The target is a DUF3168 domain-containing protein from Alphaproteobacteria.

Target sequence: MIEPTLALQSAIRSALTASPDVTALVPADHIRSGSTRPEKLPTIIMSNGRTMFLGNASGSQYIARVLLDLHIWALEDGADTAQAIGFAVCTTLKTAPDAADFSFDEFSLPAVRWMRDPDPDLSYTHGVVAIEAVIRWTV

Starting minibinder sequence: QEYDEEEEGYFEYLRQMFRWLRNGGYSDRRNPYRMSERELDEQYDIFEELLEDFLENGRLSPRQRRELRRILRELR

In silico complex, binder last:
Amino acid sequence: MIEPTLALQSAIRSALTASPDVTALVPADHIRSGSTRPEKLPTIIMSNGRTMFLGNASGSQYIARVLLDLHIWALEDGADTAQAIGFAVCTTLKTAPDAADFSFDEFSLPAVRWMRDPDPDLSYTHGVVAIEAVIRWTV
Amino acid sequence: QEYDEEEEGYFEYLRQMFRWLRNGGYSDRRNPYRMSERELDEQYDIFEELLEDFLENGRLSPRQRRELRRILRELR
């Protein structure tokens, strides 16, 4: 059994890399963990996340809330590449991904919020997709 | 060593973002007009979330952590 935050991260990465709509826009080896500013674009970076244990239930069940951000980095190129990536990511994650040994009590409907890049010499855009899930497992 | 360089890059990005947002998101080269008040508020909200996430989960030197905490205090 994997730690529940790691299990969610793995499930999300698998769903994104298995999605033809996503991988047509973002190479699979550009879908990674970390919080660093990428040098290669486009890129999807998954944050480390945060886990809040909500308690125990009968039958040796455990419940936790997991918060995780996805970061989309793409060129602002007039072809709406960043928006297309955001749509593909949100479409892929509109339902909870498969995670072995866990069930989802809640899985947020994803949406992208966009930031402009402060560097005037770069045409980057930065999208943030907040993921929130309530997961349940037994020991 | 490579990890330090990557973390330094994101640290500098956040510092640049803060300076840029304080200037209303204005840039003579790319965007000669200031963001609307609503748009700027939305950018600040996202920035604060990124800053808090990096402070909690990032691999920061004591100097970097102090600087980001100072920026966070200025936002509040």
């Amino acid at each position: 059994m994997i730690e529940p935050t790691l299990a969610l991260q793995s499930a999300i990465r698998s769903a994104l890399t298995a999605s033809p709509d996503v991988t047509a826009l973002v190479p699979a080896d550009h879908i990674r963990s970390g919080s660093t500013r990428p040098e290669k674009l486009p890129t999807i970076i998954m944050s480390n996340g945060r886990t809040m244990f909500l308690g125990n239930a009968s039958g040796s069940q455990y419940i936790a809330r997991v918060l995780l951000d996805l970061h989309i980095w793409a060129l602002e190129d007039g072809a709406d590449t960043a928006q297309a990536i955001g749509f593909a990511v949100c479409t892929t994650l509109k339902t909870a991904p498969d995670a072995a040994d866990f069930s989802f009590d809640e899985f947020s409907l994803p949406a992208v919020r966009w930031m402009r890049d402060p560097d005037p010499d770069l045409s980057y855009t930065h999208g943030v997709v907040a993921i929130e899930a309530v997961i349940r497992w037994t020991v | 060593q490579e990890y330090d360089e990557e973390e330094e890059g994101y640290f500098e990005y956040l510092r640049q973002m803060f300076r840029w947002l304080r200037n209303g998101g204005y840039s003579d080269r790319r965007n000669p007009y200031r963001m609307s008040e609503r748009e700027l508020d939305e950018q600040y909200d996202i920035f604060e979330e990124l800053l808090e996430d990096f402070l909690e989960n990032g691999r920061l030197s004591p100097r970097q952590r102090r600087e980001l905490r100072r920026i966070l205090r200025e936002l509040r």

Every structure and every change in binding here is a computer prediction, not a measurement.

## Mutant 1

We begin by changing the binder's I to L at position 46, L to F at position 50 and E to N at position 56, all in helix 2. Interaction with the target is predicted to be disfavoured, so the starting design remains the current lead.

L46 adds a contact with the target's V128, and F50 reaches beyond target H126 to H71 and W73. But neutral N56 loses the salt bridge to target R50, and the binder's E49 comes close to another acid, target D69. Those electrostatic costs may outweigh the extra packing.

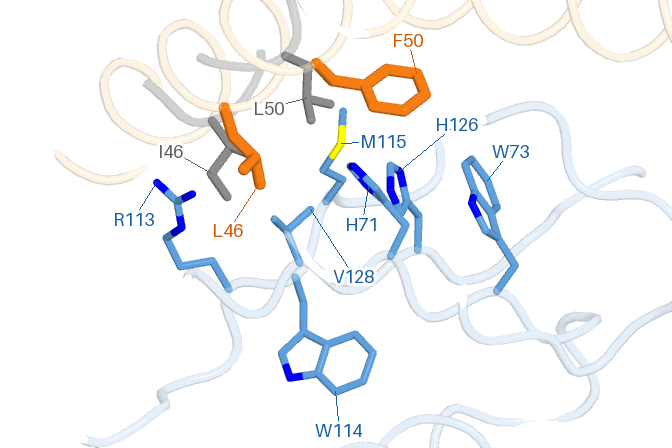
L to F at position 50 and I to L at position 46 near target H71, W73 and V128, with old side chains gray, new ones orange and target residues blue. Each close-up shows one of several predicted models, with close polar atoms joined by dashes; a bond that most other predictions lack is treated as absent in the text.

## Mutant 2

Next come W to Y at position 20, in helix 1, and F to L at position 47, in helix 2. Predicted recognition of the target improves, and we carry both forward.

The smaller Y20 still rests against the target's P118 but lets go of R116. Position 47, which only grazed target M115, now has no lasting contact. Nothing is added, so the contacts don't explain this gain.

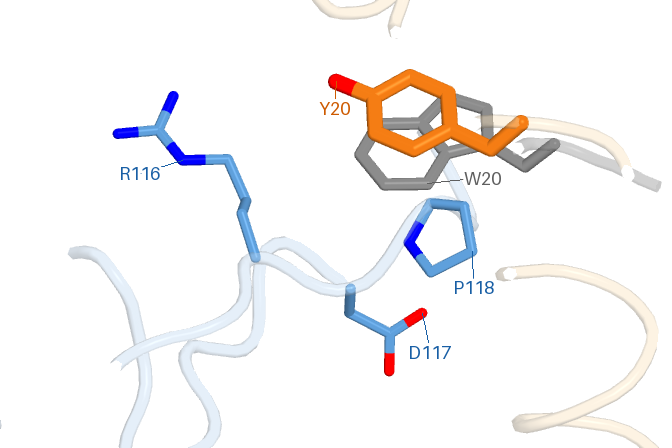
W to Y at position 20, beside target R116 and P118.

## Mutant 3

From the new lead, we make I to Q at position 46 and N to K at position 57. This is predicted to be a far weaker binder.

The mutant cannot be placed reliably on the target. In the lead, I46 lies against target R113 and M115, while N57 only brushes N48 and G49. A polar amide may be a poor substitute for that hydrophobic packing.

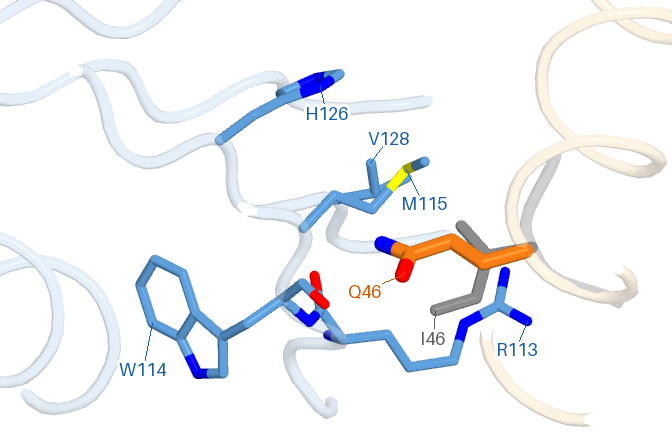
I to Q at position 46, laid onto the earlier pose near target R113 and M115.

## Mutant 4

In helix 1, G to F at position 9 and Y to F at position 10 are predicted to leave a much poorer binder than the current lead.

F9 reaches the target's L122 and Y124, while F10 keeps W73 and trades T36 for R37, P38 and Y124. The binder shifts, however, and its Y13 loses a hydrogen bond to target H126. The new packing may come at the price of a better arrangement.

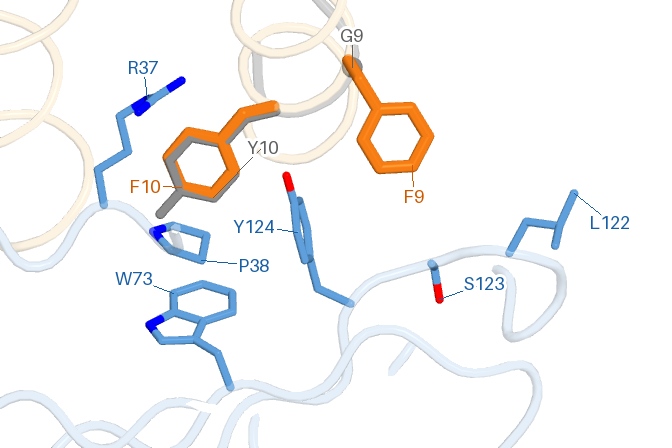
Y to F at position 10 and G to F at position 9 near target W73 and Y124, with the old binder laid onto the new pose.

## Mutant 5

Now take Q to E at position 16 with L to Q at position 50. In the prediction, they render the binder far less sticky than the lead.

No convincing complex emerges. Q16 only skimmed the target's P118 and D119, though an acid there could be repelled by D119. L50 sat on target M115 and V128, a greasy surface that probably suits leucine better than glutamine.

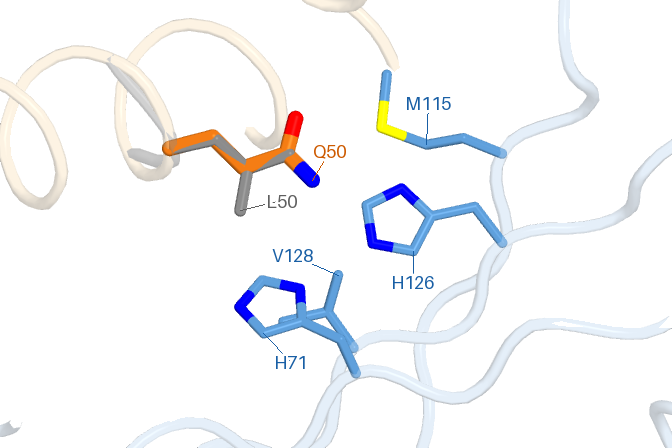
L to Q at position 50, laid onto the earlier pose near target M115 and V128.

## Mutant 6

With E to N at position 7 and Y to E at position 10, the binder shows a predicted loss of affinity relative to the lead.

Position 7 gives up only a faint contact with target S35. E10 hydrogen bonds to target T36 but lacks tyrosine's contact with W73, and the binder's L50 leaves target V128. The new hydrogen bonds apparently don't repay the lost packing.

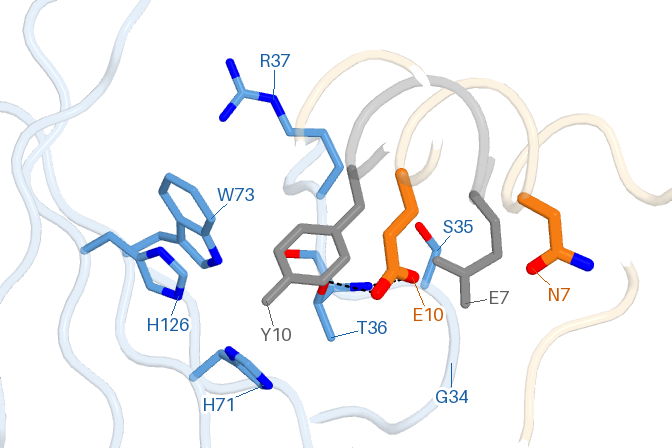
Y to E at position 10 and E to N at position 7, near target S35, T36 and W73.

## Mutant 7

Here we have P to W at position 32 and I to L at position 46. Interaction is predicted to be favoured, and both mutations join the current lead.

In the binder's loop, proline made no lasting contact, whereas tryptophan's broad ring covers the target's R116, D117 and P118. L46 keeps target R113 and M115 and adds V128. Together they seem to outweigh two losses: binder Y13 leaves target P118, and binder R29 loses its salt bridge to D121. L46 also appeared in mutant 1, so it guarantees no gain.

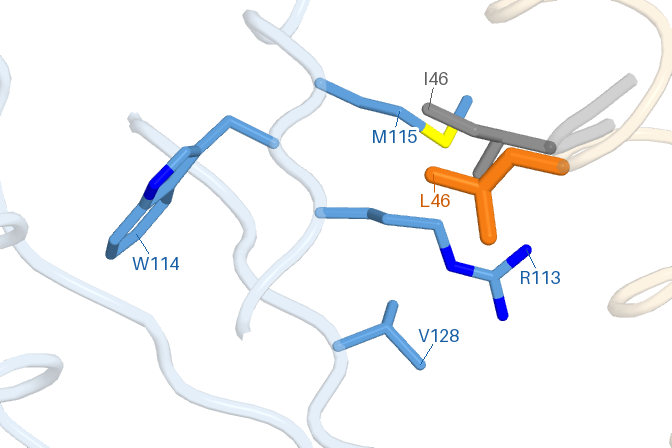
I to L at position 46, beside target R113, M115 and V128.

## Mutant 8

Onto that lead go Y to D at position 10 and E to F at position 49. The computed result is a far weaker binder.

D10 forms hydrogen bonds along the target's S35 to R37 loop but abandons W73, echoing mutant 6. F49 lies against target D69 and R113, removing both the repulsion from the first and the salt bridge to the second. The binder's W32 also slips off target D117 and P118. Any of the lost contacts could matter.

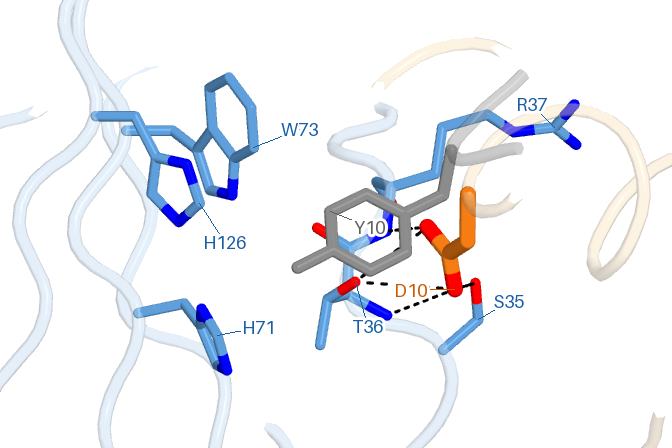
Y to D at position 10, near target S35, T36 and W73.

## Mutant 9

R to Y at position 29 and L to Y at position 46 are expected to give a much poorer binder than the lead.

We have no trustworthy pose to inspect. Previously, R29 leaned on the target's P120, and L46 fitted against R113, M115 and V128. Tyrosine may be too bulky for that second site, although the loop mutation could contribute.

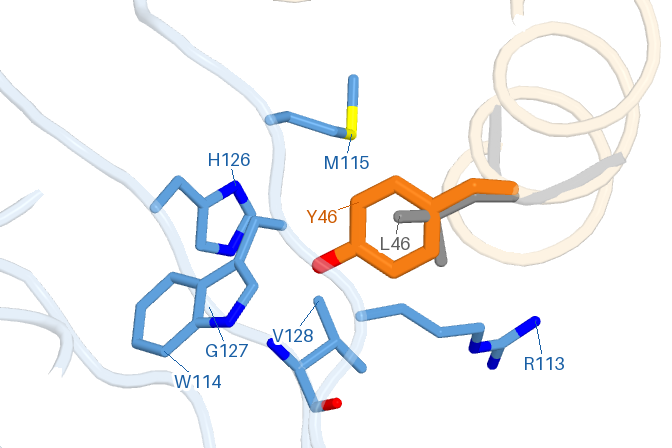
L to Y at position 46, laid onto the earlier pose near target R113, M115 and V128.

## Mutant 10

Consider E to D at position 7, G to R at position 9 and R to P at position 34. The modelled binder is about as sticky as before, so we keep the current lead.

D7 gains a salt bridge to target R37, R9 reaches target L75, L122 and Y124, and P34 grazes target R116. Meanwhile the pose moves, taking binder E6 off target S35, Y10 off T36 and Y13 off D117. Gains and losses appear to cancel.

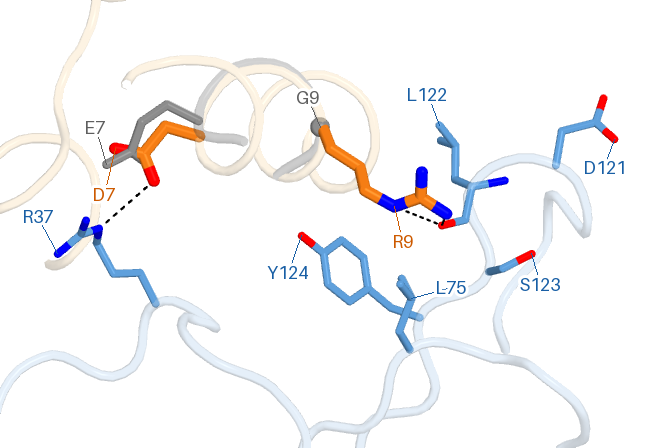
G to R at position 9 and E to D at position 7 near target R37, L122 and Y124, with the old binder laid onto the new pose.

## Mutant 11

Back in helix 2, we try L to G at position 46 and L to W at position 50. Predicted affinity falls far below the lead's.

Both leucines touched the target's M115 and V128, and now the binder finds no clear placement. Glycine removes a side chain and tends to destabilise helices, while tryptophan may overcrowd the patch.

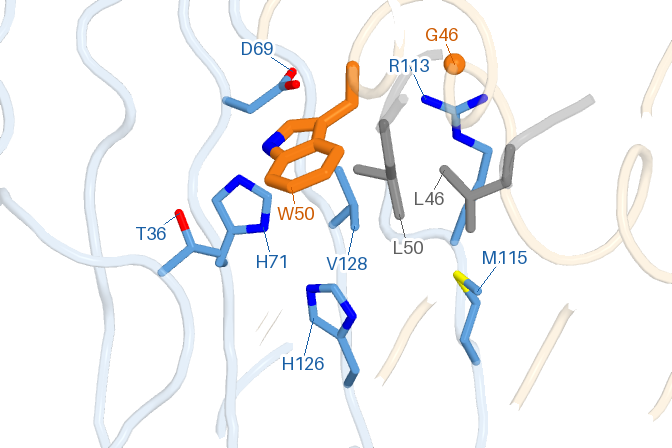
L to W at position 50 and L to G at position 46, laid onto the earlier pose near target M115 and V128.

## Mutant 12

With Y to P at position 10 and Q to L at position 16, interaction is predicted to be strongly disfavoured relative to the lead.

The binding geometry becomes uncertain. Proline removes the ring that lay on target T36 and W73, and may distort helix 1. Leucine replaces a polar group at the edge of the target's acidic D117 to D119 stretch.

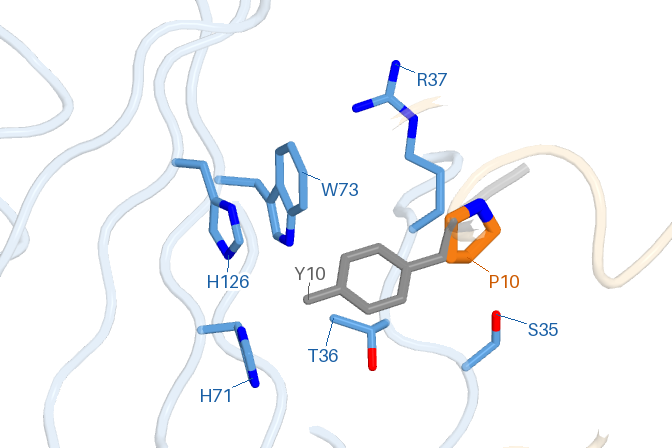
Y to P at position 10, laid onto the earlier pose near target T36 and W73.

## Mutant 13

This mutant combines Q to A at position 16, S to N at position 27 and R to E at position 29. Predicted recognition is poorer than in the lead.

A16 and N27 only brush the target's P118, and E29 loses arginine's contact with P120. Reversing that charge beside an acidic target loop is a plausible cost.

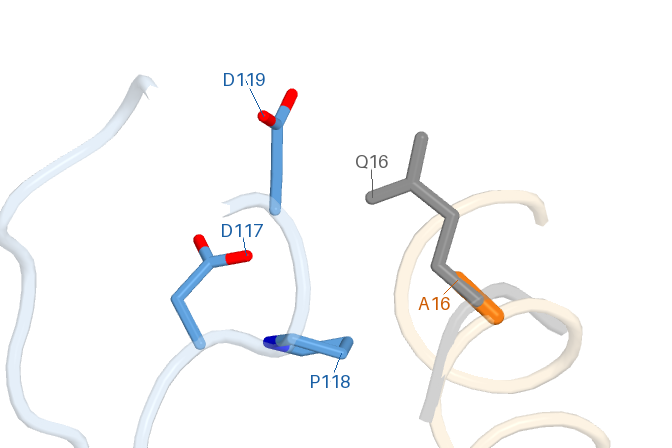
Q to A at position 16, near target D117, P118 and D119.

## Mutant 14

From the same lead, we make Y to H at position 10, W to F at position 32 and L to D at position 50. Binding is predicted to be far weaker.

Without a dependable pose, we reason from the old contacts. Smaller rings may cover less of the target's W73 and its R116 to P118 stretch, while aspartate would bring a charge to hydrophobic M115 and V128.

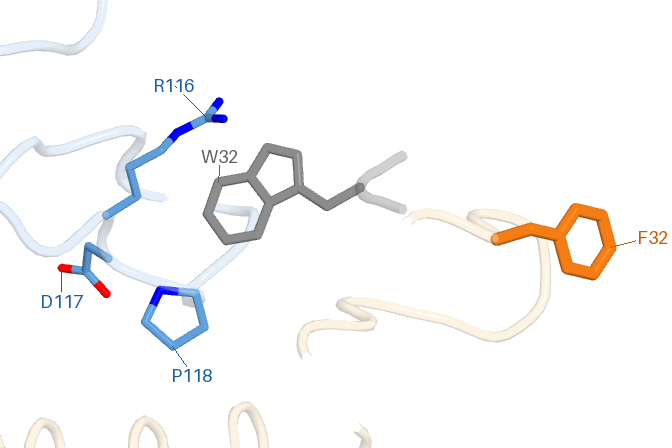
W to F at position 32, laid onto the earlier pose near target R116, D117 and P118.

## Mutant 15

Q to D at position 16, M to F at position 17 and W to Q at position 32 are predicted to leave a much poorer binder than the lead.

Neither D16 nor Q32 holds a contact, and F17 keeps the target's M115 but loses P118. All three positions thus withdraw from target P118, suggesting that covering this loop matters.

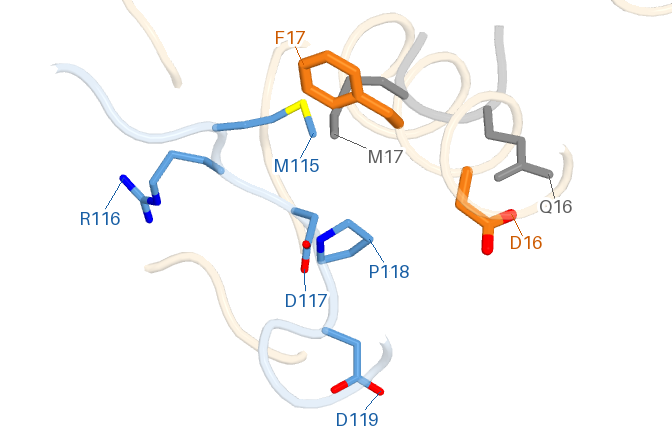
M to F at position 17 and Q to D at position 16, near target M115 and P118.

## Mutant 16

Next are E to P at position 5, M to V at position 17 and E to D at position 49. They render the modelled binder stickier, and this becomes the current lead.

Position 5 has no lasting contact before or after. The compact V17 preserves packing against target M115 and P118. The shorter D49 keeps the salt bridge to target R113 without crowding D69. Reduced repulsion is a reasonable explanation, though no mutant tests it alone.

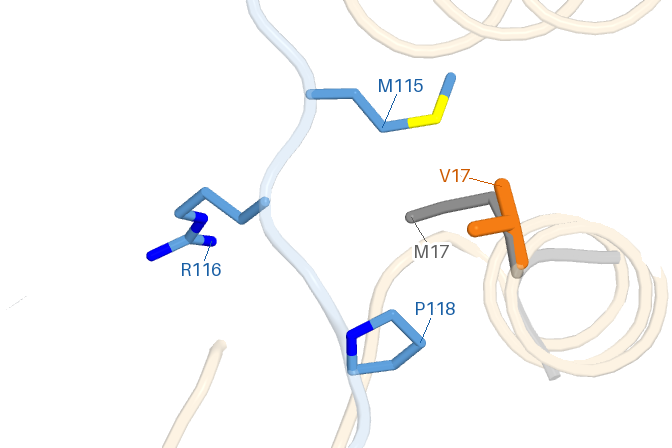
M to V at position 17, beside target M115 and P118.

## Mutant 17

Compared with this new lead, the binder carrying G to R at position 9 and Y to E at position 10 shows a large predicted loss of affinity.

No reliable complex is found. G9 hardly met target R37, and arginine was tolerated there in mutant 10, with Y10 present. Losing tyrosine's packing on target T36 and W73 may make that bulk harder to accommodate.

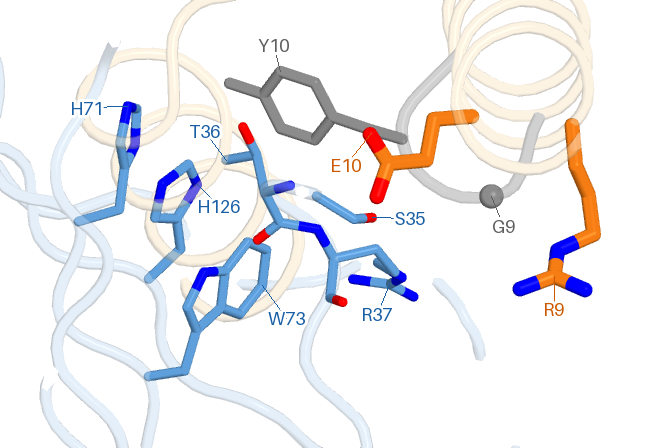
Y to E at position 10 and G to R at position 9, laid onto the earlier pose near target T36, R37 and W73.

## Mutant 18

Now we change L to M at position 47, L to R at position 50 and N to E at position 57. Interaction is expected to be strongly disfavoured against the lead.

Again the placement is unresolved. L47 was peripheral, but L50 covered the target's M115 and V128, where a charge probably fits badly. N57 touched target N48 and hydrogen bonded to the G49 backbone, which glutamate may not reproduce.

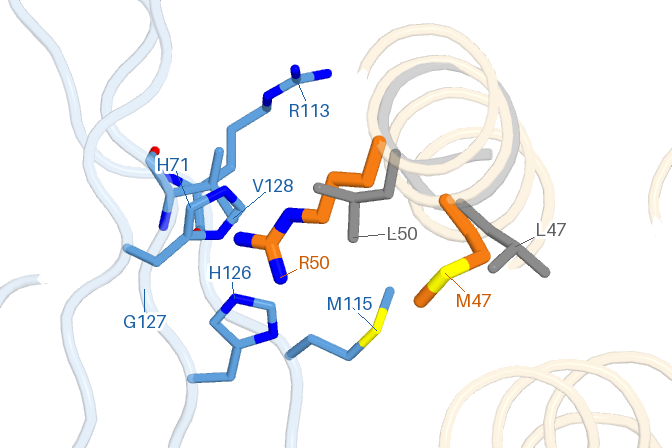
L to R at position 50 and L to M at position 47, laid onto the earlier pose near target M115 and V128.

## Mutant 19

With E to L at position 7 and Q to N at position 16, predicted recognition is far poorer than in the lead.

The mutant has no well-defined pose, yet E7 only grazed the target's S35, and Q16 its D117 to D119 stretch. Such light contacts don't explain so large a drop.

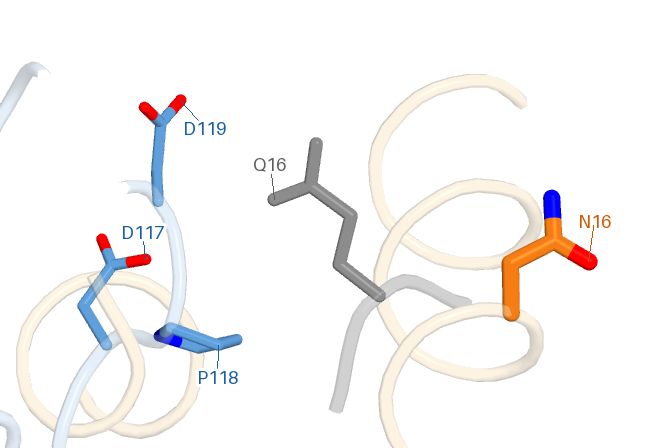
Q to N at position 16, laid onto the earlier pose near target D117, P118 and D119.

## What the predictions favour

The best design overall is mutant 16, which also carries the mutations of mutants 2 and 7. It is predicted to bind far better than the start, with a confidently modelled interface.

Final sequence: QEYDPEEEGYFEYLRQVFRYLRNGGYSDRRNWYRMSERELDEQYDLLEDLLEDFLENGRLSPRQRRELRRILRELR

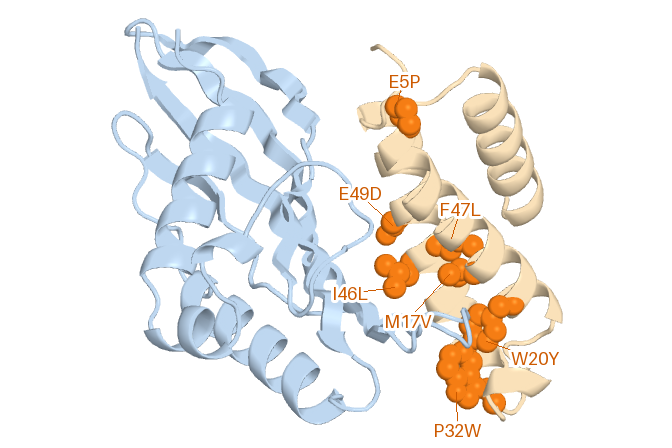
The final complex, with the target pale blue, the binder pale orange and side chains that differ from the start as orange spheres.

So what does this target want? Mutations always came in groups, so each preference is an inference. In helix 1, the predictions favour aromatic Y10 and Y13 against the target's W73, with Y13 hydrogen bonding to target H126. Around target P118, they favour a compact hydrophobic V17 and the rings of Y20 and W32. The binder's R29 and R30 lie against target P120, and R30 also pairs with E76 and bonds to the loop's backbone.

In helix 2, they favour medium-sized aliphatic side chains, L46 and L50, on the target's M115 and V128. A short acid, D49, reaches target R113 while avoiding D69, and the binder's Q43 and N57 hydrogen bond to the target's backbone.

They disfavour replacing Y10, even for extra hydrogen bonds, putting polar or bulky aromatic residues at positions 46 and 50, and stripping contacts from the target's P118 loop. Every mutant that replaces the binder's Q16 also fares worse. Above all, the predictions favour keeping the hydrophobic patches covered by side chains that fit, with charges placed beside opposite charges.